Side-chain requirements for a minibinder against a FAS1-like dehydratase domain

An exposed β-strand edge offers backbone groups that need hydrogen-bond partners, while the nonpolar side chains beside it need a surface of matching shape. The site studied here, on a FAS1-like dehydratase domain-containing protein from Cellvibrionales, posed both problems to a 63-residue minibinder. No binding measurements were involved, and every structure and outcome described is a prediction.

Target sequence: MLQSDTLEQYLGGDCGPYRAWDAVNAAMIRHWCEAMGDDNPIYTDVEAAQAAGFSGVVAPPAMLQAWTMAGYAGEAAPGSTDANPMAVLPVLEEAGYPAIVAVNCEQEYARPIVEGDEIYHRSTIESISTEKTTALGVGFFVTQLCSYYNQRDELVGTMRFRVFKYRPHEATL

Starting binder sequence: MARLRIDFEEDPDELTLIVRKEGPLDDVVAGQHAFRDPDGPRLVLIAYNLKTGRVAVILSKFV

The two are predicted to dock like this:
Amino acid sequence: MLQSDTLEQYLGGDCGPYRAWDAVNAAMIRHWCEAMGDDNPIYTDVEAAQAAGFSGVVAPPAMLQAWTMAGYAGEAAPGSTDANPMAVLPVLEEAGYPAIVAVNCEQEYARPIVEGDEIYHRSTIESISTEKTTALGVGFFVTQLCSYYNQRDELVGTMRFRVFKYRPHEATL
Amino acid sequence: MARLRIDFEEDPDELTLIVRKEGPLDDVVAGQHAFRDPDGPRLVLIAYNLKTGRVAVILSKFV
Repeated sequence: MLQSDTLEQYLGGDCGPYRAWDAVNAAMIRHWCEAMGDDNPIYTDVEAAQAAGFSGVVAPPAMLQAWTMAGYAGEAAPGSTDANPMAVLPVLEEAGYPAIVAVNCEQEYARPIVEGDEIYHRSTIESISTEKTTALGVGFFVTQLCSYYNQRDELVGTMRFRVFKYRPHEATL
Repeated sequence: MARLRIDFEEDPDELTLIVRKEGPLDDVVAGQHAFRDPDGPRLVLIAYNLKTGRVAVILSKFV
């Protein structure tokens, strides 16, 4: 049985930066808007964006996490840390909690993101619960806070990502 | 400041999402999910058009 004080060493910290491969760009925004059916003109029409007071097209807020996501192979963009922002998860895995599920995702949007911005984020483990029993099994809730910044180190948004890392209940045969 | 919350319901046969928005947000929203496949845990961006029901996903690897 893991004690909560054993896990406390993974709370807090400041893990990062995790940098975007590319500056915010009109091509990625256009593809996103086409795929999602988002026709807001400030995302794709420079004149509309400039009339609204922006230096170029605006990235949809929903793209916040997309700019810094590692690709499928997981290679980090230049200037990024290679540290695991969720290092407690392998510890829980080895302690007998192999399963994972997302519980919720919260985002806050503090500043518009515009074409040309260079986005990065930093991560902290905001909370780790005591051992909990749910319908899925027995495990721990882990909450990660990611803070997103532009090239001026101004906060553009946050994402709070909560997972349940658990040992499933035995199946009834 | 606009805010978004996506809660994932526990259902082994269906993915059910509860989305709450605060402030001036468009109908297209996105959040992060995690799951385990044979090669290890994965992160996924799931985007939703709440007006039309369109969904898109982008897969990532845990760093």

In the starting model, binder strand 1 paired with the target strand running from V103 to Y109. Binder strands 3 to 5 covered a largely nonpolar surface that included target W32, M36, M69 and F161. Each step mutated the parent sequence, meaning the best design up to that point. Residues below belong to the binder unless identified as the target's.

Step 1, D7L/I58Y, came out behind the starting design in the prediction. D7, on strand 1, had only grazed target V103 and N104, whereas I58, on strand 5, had rested against target M69. The variant could not be placed reliably on the target. A larger, more polar tyrosine may have fitted poorly beside the methionine, although the two mutations were not separated.

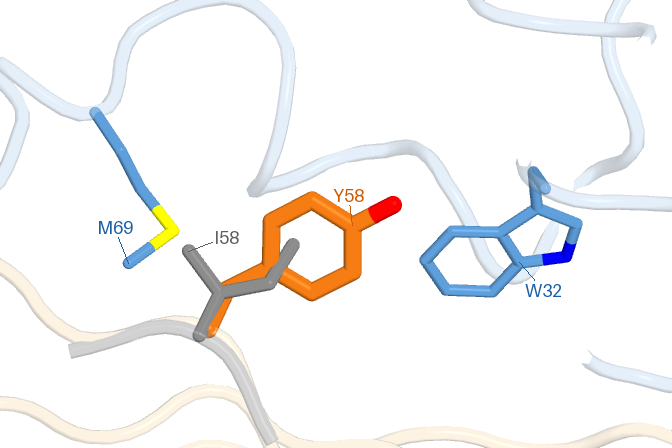
I58Y beside target W32 and M69, with the old side chain in gray, the new one in orange and target residues in blue. These views use one predicted model apiece and draw its polar contacts as dashes; the description keeps to bonds found in a majority of the models.

Step 2, F8Y/A34V, was predicted to be highly advantageous and became the parent sequence. On strand 1, Y8 kept the backbone hydrogen bond to target V103 and extended the contact with target A102, V103 and N104 to include C105. On strand 3, alanine had touched target I100 and F161, and valine now touched target A102 and F161, plausibly filling this nonpolar patch better. Elsewhere, P41 reached target I100, and Q32 and S60 gained hydrogen bonds to target Q65 and G71, respectively. R36 lost both its salt bridge with target E93 and its proximity to the like-charged target K165. Neither mutation could be credited alone.

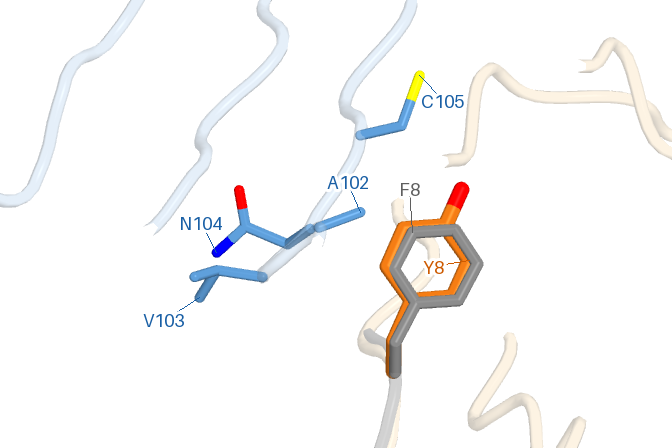
F8Y with target A102, V103, N104 and C105.

In step 3, V34E/V44Q was expected to hurt severely. V34 had lain against target A102 and F161, while V44, on strand 4, had made only marginal contact with target Q65. No dependable binding arrangement emerged. The cost of burying a carboxylate in a nonpolar patch was a likely cause, though the glutamine may have contributed.

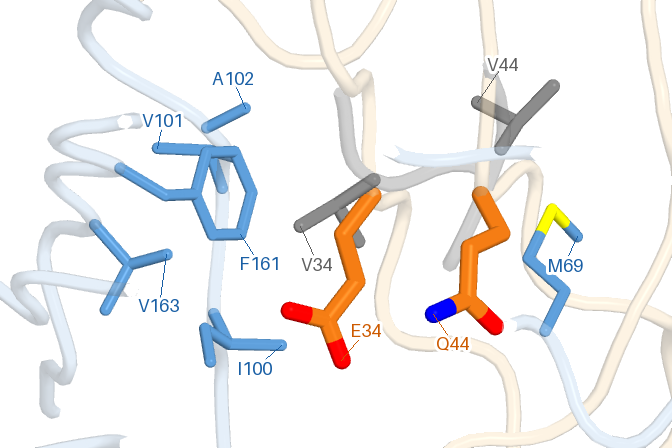
V34E and V44Q with target M69, I100, V101, A102, F161 and V163.

Step 4 introduced Y8M/R36Y, which fell behind the parent sequence in the prediction. Methionine preserved the backbone bond to target V103 but lost the ring's contacts with target N104 and C105. On strand 3, Y36 leaned on target I100 and bonded to its backbone, where arginine had scarcely reached, and A30 and R42 also gained hydrogen bonds. These additions did not yield a better design, suggesting that broad aromatic contact at position 8 mattered more.

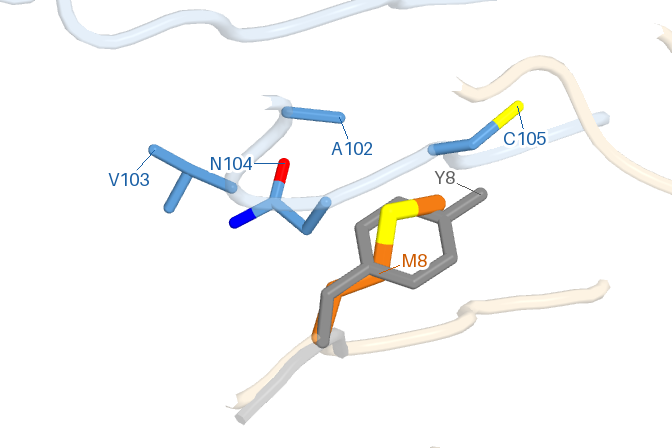
Y8M with target A102, V103, N104 and C105.

V34A/R42A, in step 5, was predicted to be damaging. A34 still met target F161 but no longer target A102. On strand 4, R42 had lain along target Y72 and bonded to its backbone, and alanine left only a trace of that contact. P41 and F62 also lost touch with target I100, while the R36 salt bridge returned. Both truncations removed interface surface, so either could have been responsible.

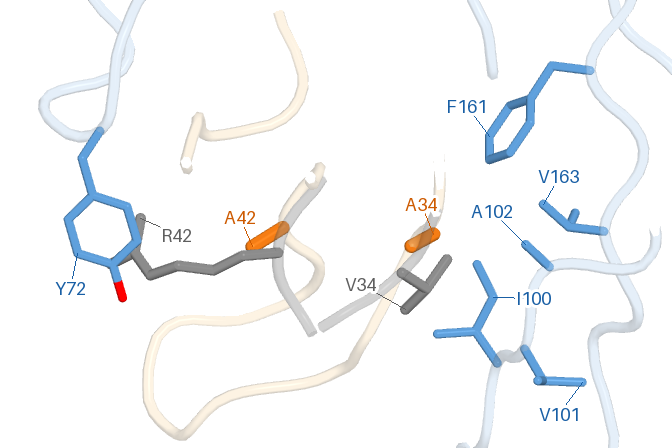
V34A and R42A with target residues including Y72, I100, A102 and F161.

Step 6, Y8F/K61Q, came out behind in the prediction. Phenylalanine kept all the contacts of tyrosine, including that with target C105. In the C-terminal loop, K61 had formed a backbone bond with target G71 and touched target A73 and G74, whereas glutamine only skimmed this target loop. S60 also lost its close contact with target G71. The losses pointed to position 61, without excluding a role for the tyrosine hydroxyl.

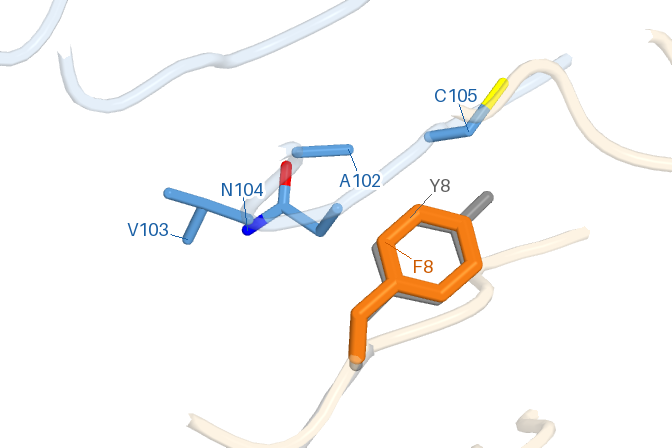
Y8F with target A102, V103, N104 and C105.

Step 7 tested L25V/N49Y and was predicted to be highly damaging. The loop residue L25 had rested on target Y109, and N49, on strand 4, had hydrogen-bonded to the backbone of target M36. The modelled complex became uncertain. Valine may have been too short for the first contact, or tyrosine too large for the second.

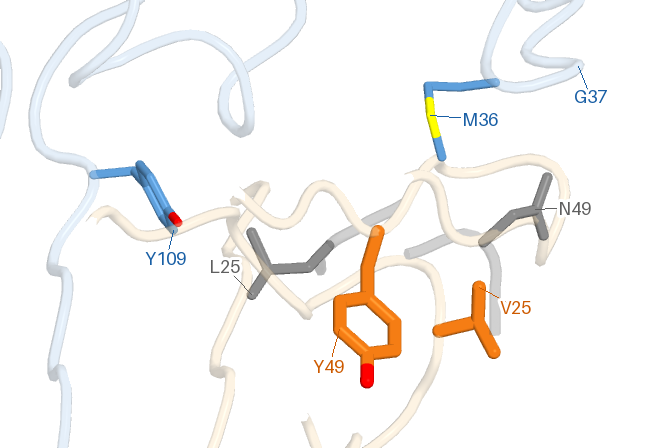
N49Y and L25V, with the variant superimposed on the parent's pose, near target M36, G37 and Y109.

In step 8, the single mutation G31Q came out far behind in the prediction. G31, on strand 3, had sat just within reach of target Q65, C105 and Q107, and the variant had no well-defined position on the target. The sparse contacts of glycine probably reflected a tight space with no room for a long side chain.

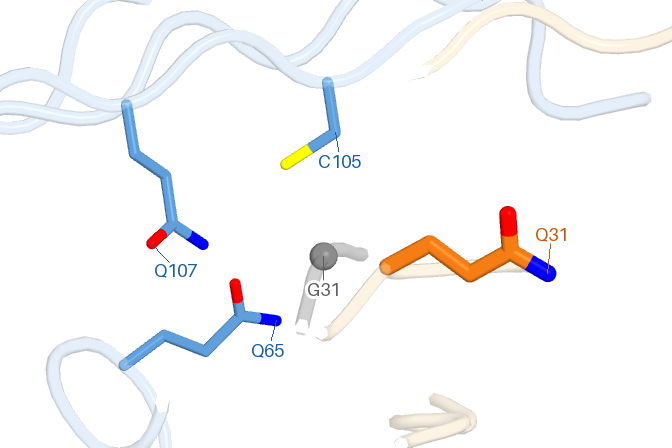
G31Q with target Q65, C105 and Q107.

Step 9, R54F/K61Y, was expected to hurt greatly. R54, on strand 5, had bonded to the backbone of target E34 and lain against target M36 at a helix end, while K61 had engaged the target loop from G71 to G74. The variant could not be docked with confidence. Phenylalanine cannot supply arginine's side-chain hydrogen bond, which offered one explanation, but the added bulk at position 61 remained another.

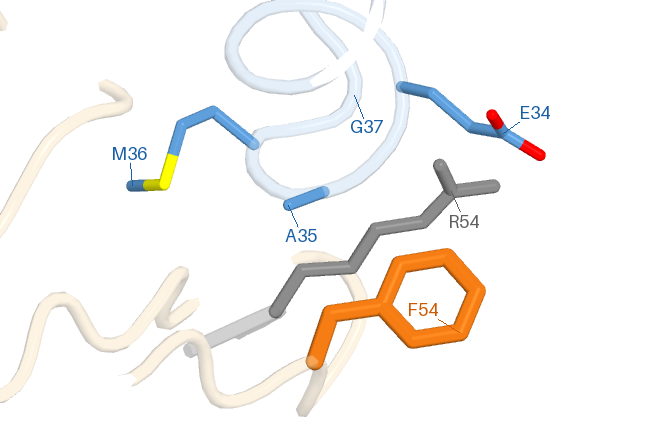
R54F with target E34, A35, M36 and G37.

E10T, in step 10, was predicted to be tolerated, with about no net change, and was not carried forward. Threonine on strand 1 settled against target L136, which glutamate had only brushed. This closer contact brought no evident benefit.

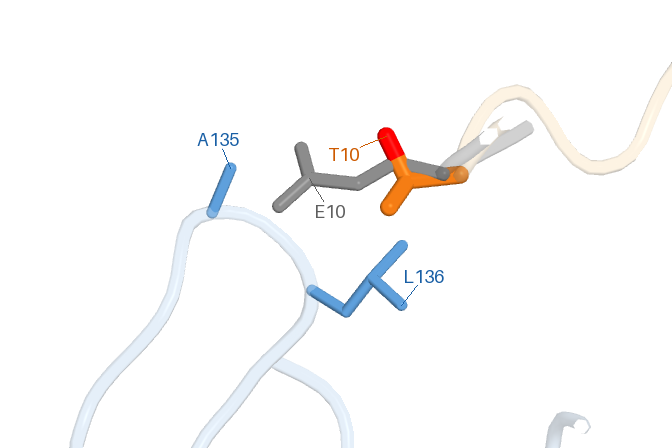
E10T with target A135 and L136.

Step 11, K61H, came out level in the prediction, so the parent sequence was kept. Histidine lost the contact with target A73 but retained the backbone bond to target G71 and the contact with target G74. A2 and D7 gained contacts along the target strand. Lysine itself therefore seemed dispensable, provided that the hold on the target loop survived.

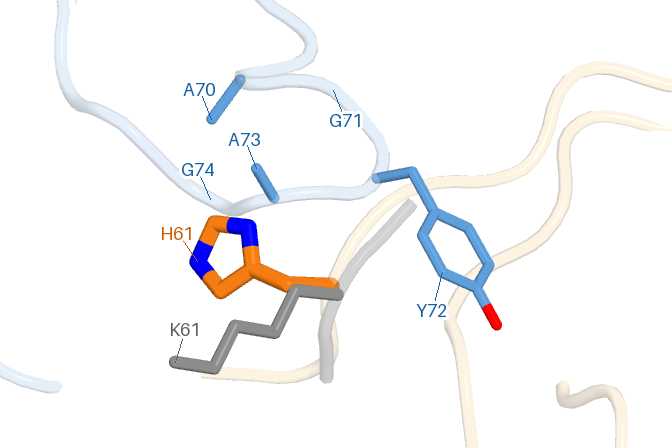
K61H with target A70, G71, Y72, A73 and G74.

Step 12, V44A, was expected to help and became the parent sequence. Both valine and alanine at this strand 4 position made only glancing contact with target Q65, but V34 gained a contact with target I100. The smaller residue may have let the binder's sheet settle differently, since its own contacts did not explain the gain.

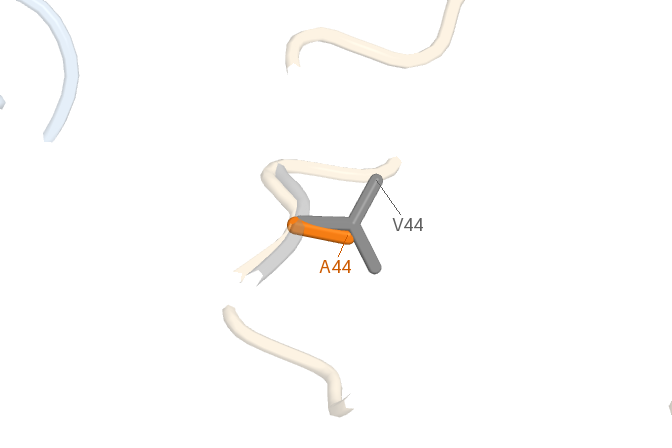
V44A, with no target residue close enough to be drawn.

In step 13, D11T/Y48V came out ahead in the prediction and was adopted as the parent sequence. Position 11, on strand 1, had no persistent target contact before or after, and position 48, on strand 4, stayed at the fringe of target M36. The A30 backbone gained a hydrogen bond to target Q107, while R5 came near the like-charged target R162. An indirect effect was plausible, as threonine and valine both favor β-strands, but their separate contributions were unknown.

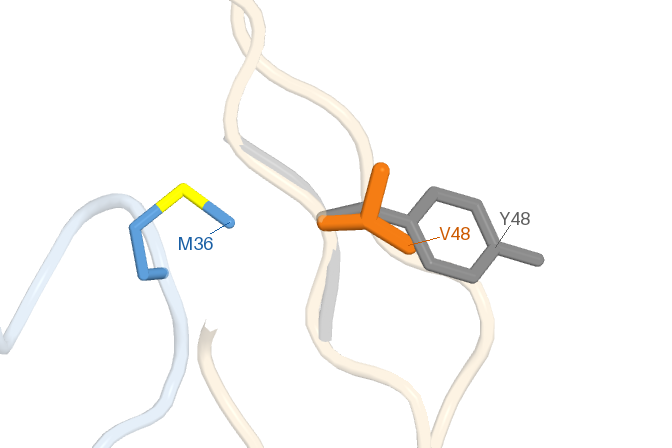
Y48V with target M36.

Step 14, L25Q, was predicted to be severely damaging. Leucine had rested on target Y109, whereas glutamine found no lasting partner. The neighboring D26 lost its packing against target Y43 and its proximity to target D38, and Q32 lost its backbone bond to target Q65, although N49 gained contact with target M36. This isolated change suggested that leucine anchored the loop through nonpolar contact, consistent with the result for the shorter valine in step 7.

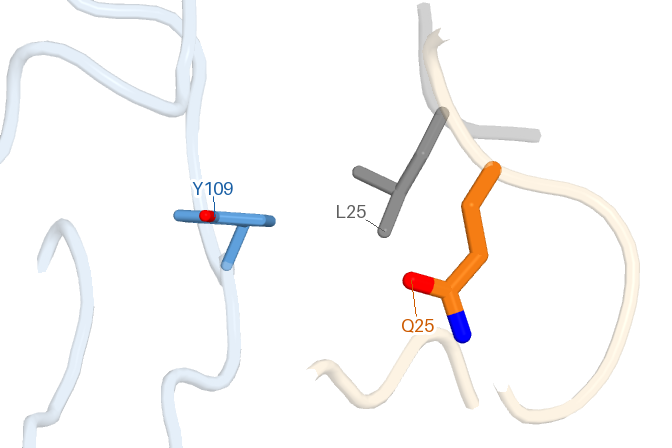
L25Q with target Y109.

V29M/N49M, in step 15, fell far behind in the prediction. V29, on strand 3, had lightly touched target A62, and N49 had bonded to the backbone of target M36. No trustworthy complex was obtained. Methionine cannot donate that hydrogen bond, and both variants lacking N49 fared poorly, but each carried a second mutation that could have shared the blame.

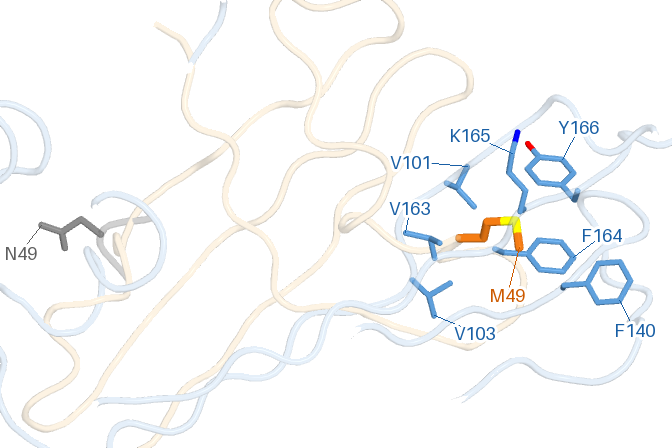
N49M, with the variant superimposed on the parent's pose, and target V101, V103, F140, V163, F164, K165 and Y166.

Step 16, L59F, was expected neither to help nor to hurt and was not retained. On strand 5, phenylalanine lay against target Y72 as leucine had. S60 lost its hydrogen bond to target G71, while L4, V34 and S60 gained contacts and R5 moved away from target R162. Either nonpolar side chain appeared adequate beside the target's aromatic ring.

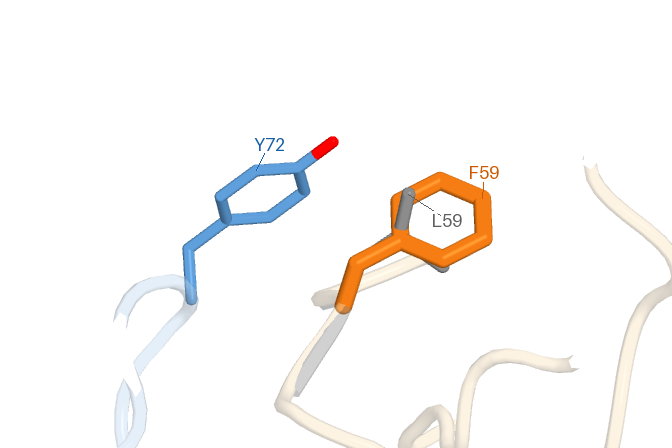
L59F with target Y72.

The best design overall was that of step 13, carrying F8Y/D11T/A34V/V44A/Y48V. It came out far ahead of the start in the prediction, and its interface was modelled with confidence.

Final binder sequence: MARLRIDYEETPDELTLIVRKEGPLDDVVAGQHVFRDPDGPRLALIAVNLKTGRVAVILSKFV

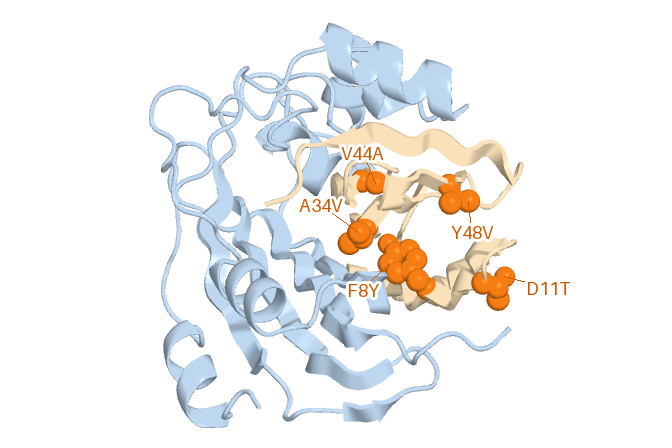
The final complex, with the target in pale blue, the binder in pale orange and side chains that differ from the start as orange spheres.

Taken together, the predictions favored a binder that paired with the target's strand edge through the backbones of residues 2, 4, 6 and 8, with R3 and R5 forming salt bridges to target E108 and E106. They favored an aromatic ring at position 8 together with valine at 34, facing target I100, A102 and F161, and leucine at 25 against target Y109. V28, A30, L45, A47 and I58 covered the nonpolar surface around target W32, M36 and M69, though none was varied alone. The preferred designs kept the hydrogen-bond donors R42, N49 and R54 directed at the target backbone, on evidence from paired mutations only. At positions with little target contact, they had alanine at 44 and the combination of T11 and V48.

The predictions accepted glutamate or threonine at position 10, leucine or phenylalanine at 59, and lysine or histidine at 61. They argued most directly against glutamine in place of L25 or G31. With less certainty, they also disfavored a charge at 34, a tyrosine at 58, and replacements that gave up hydrogen bonds to the target backbone.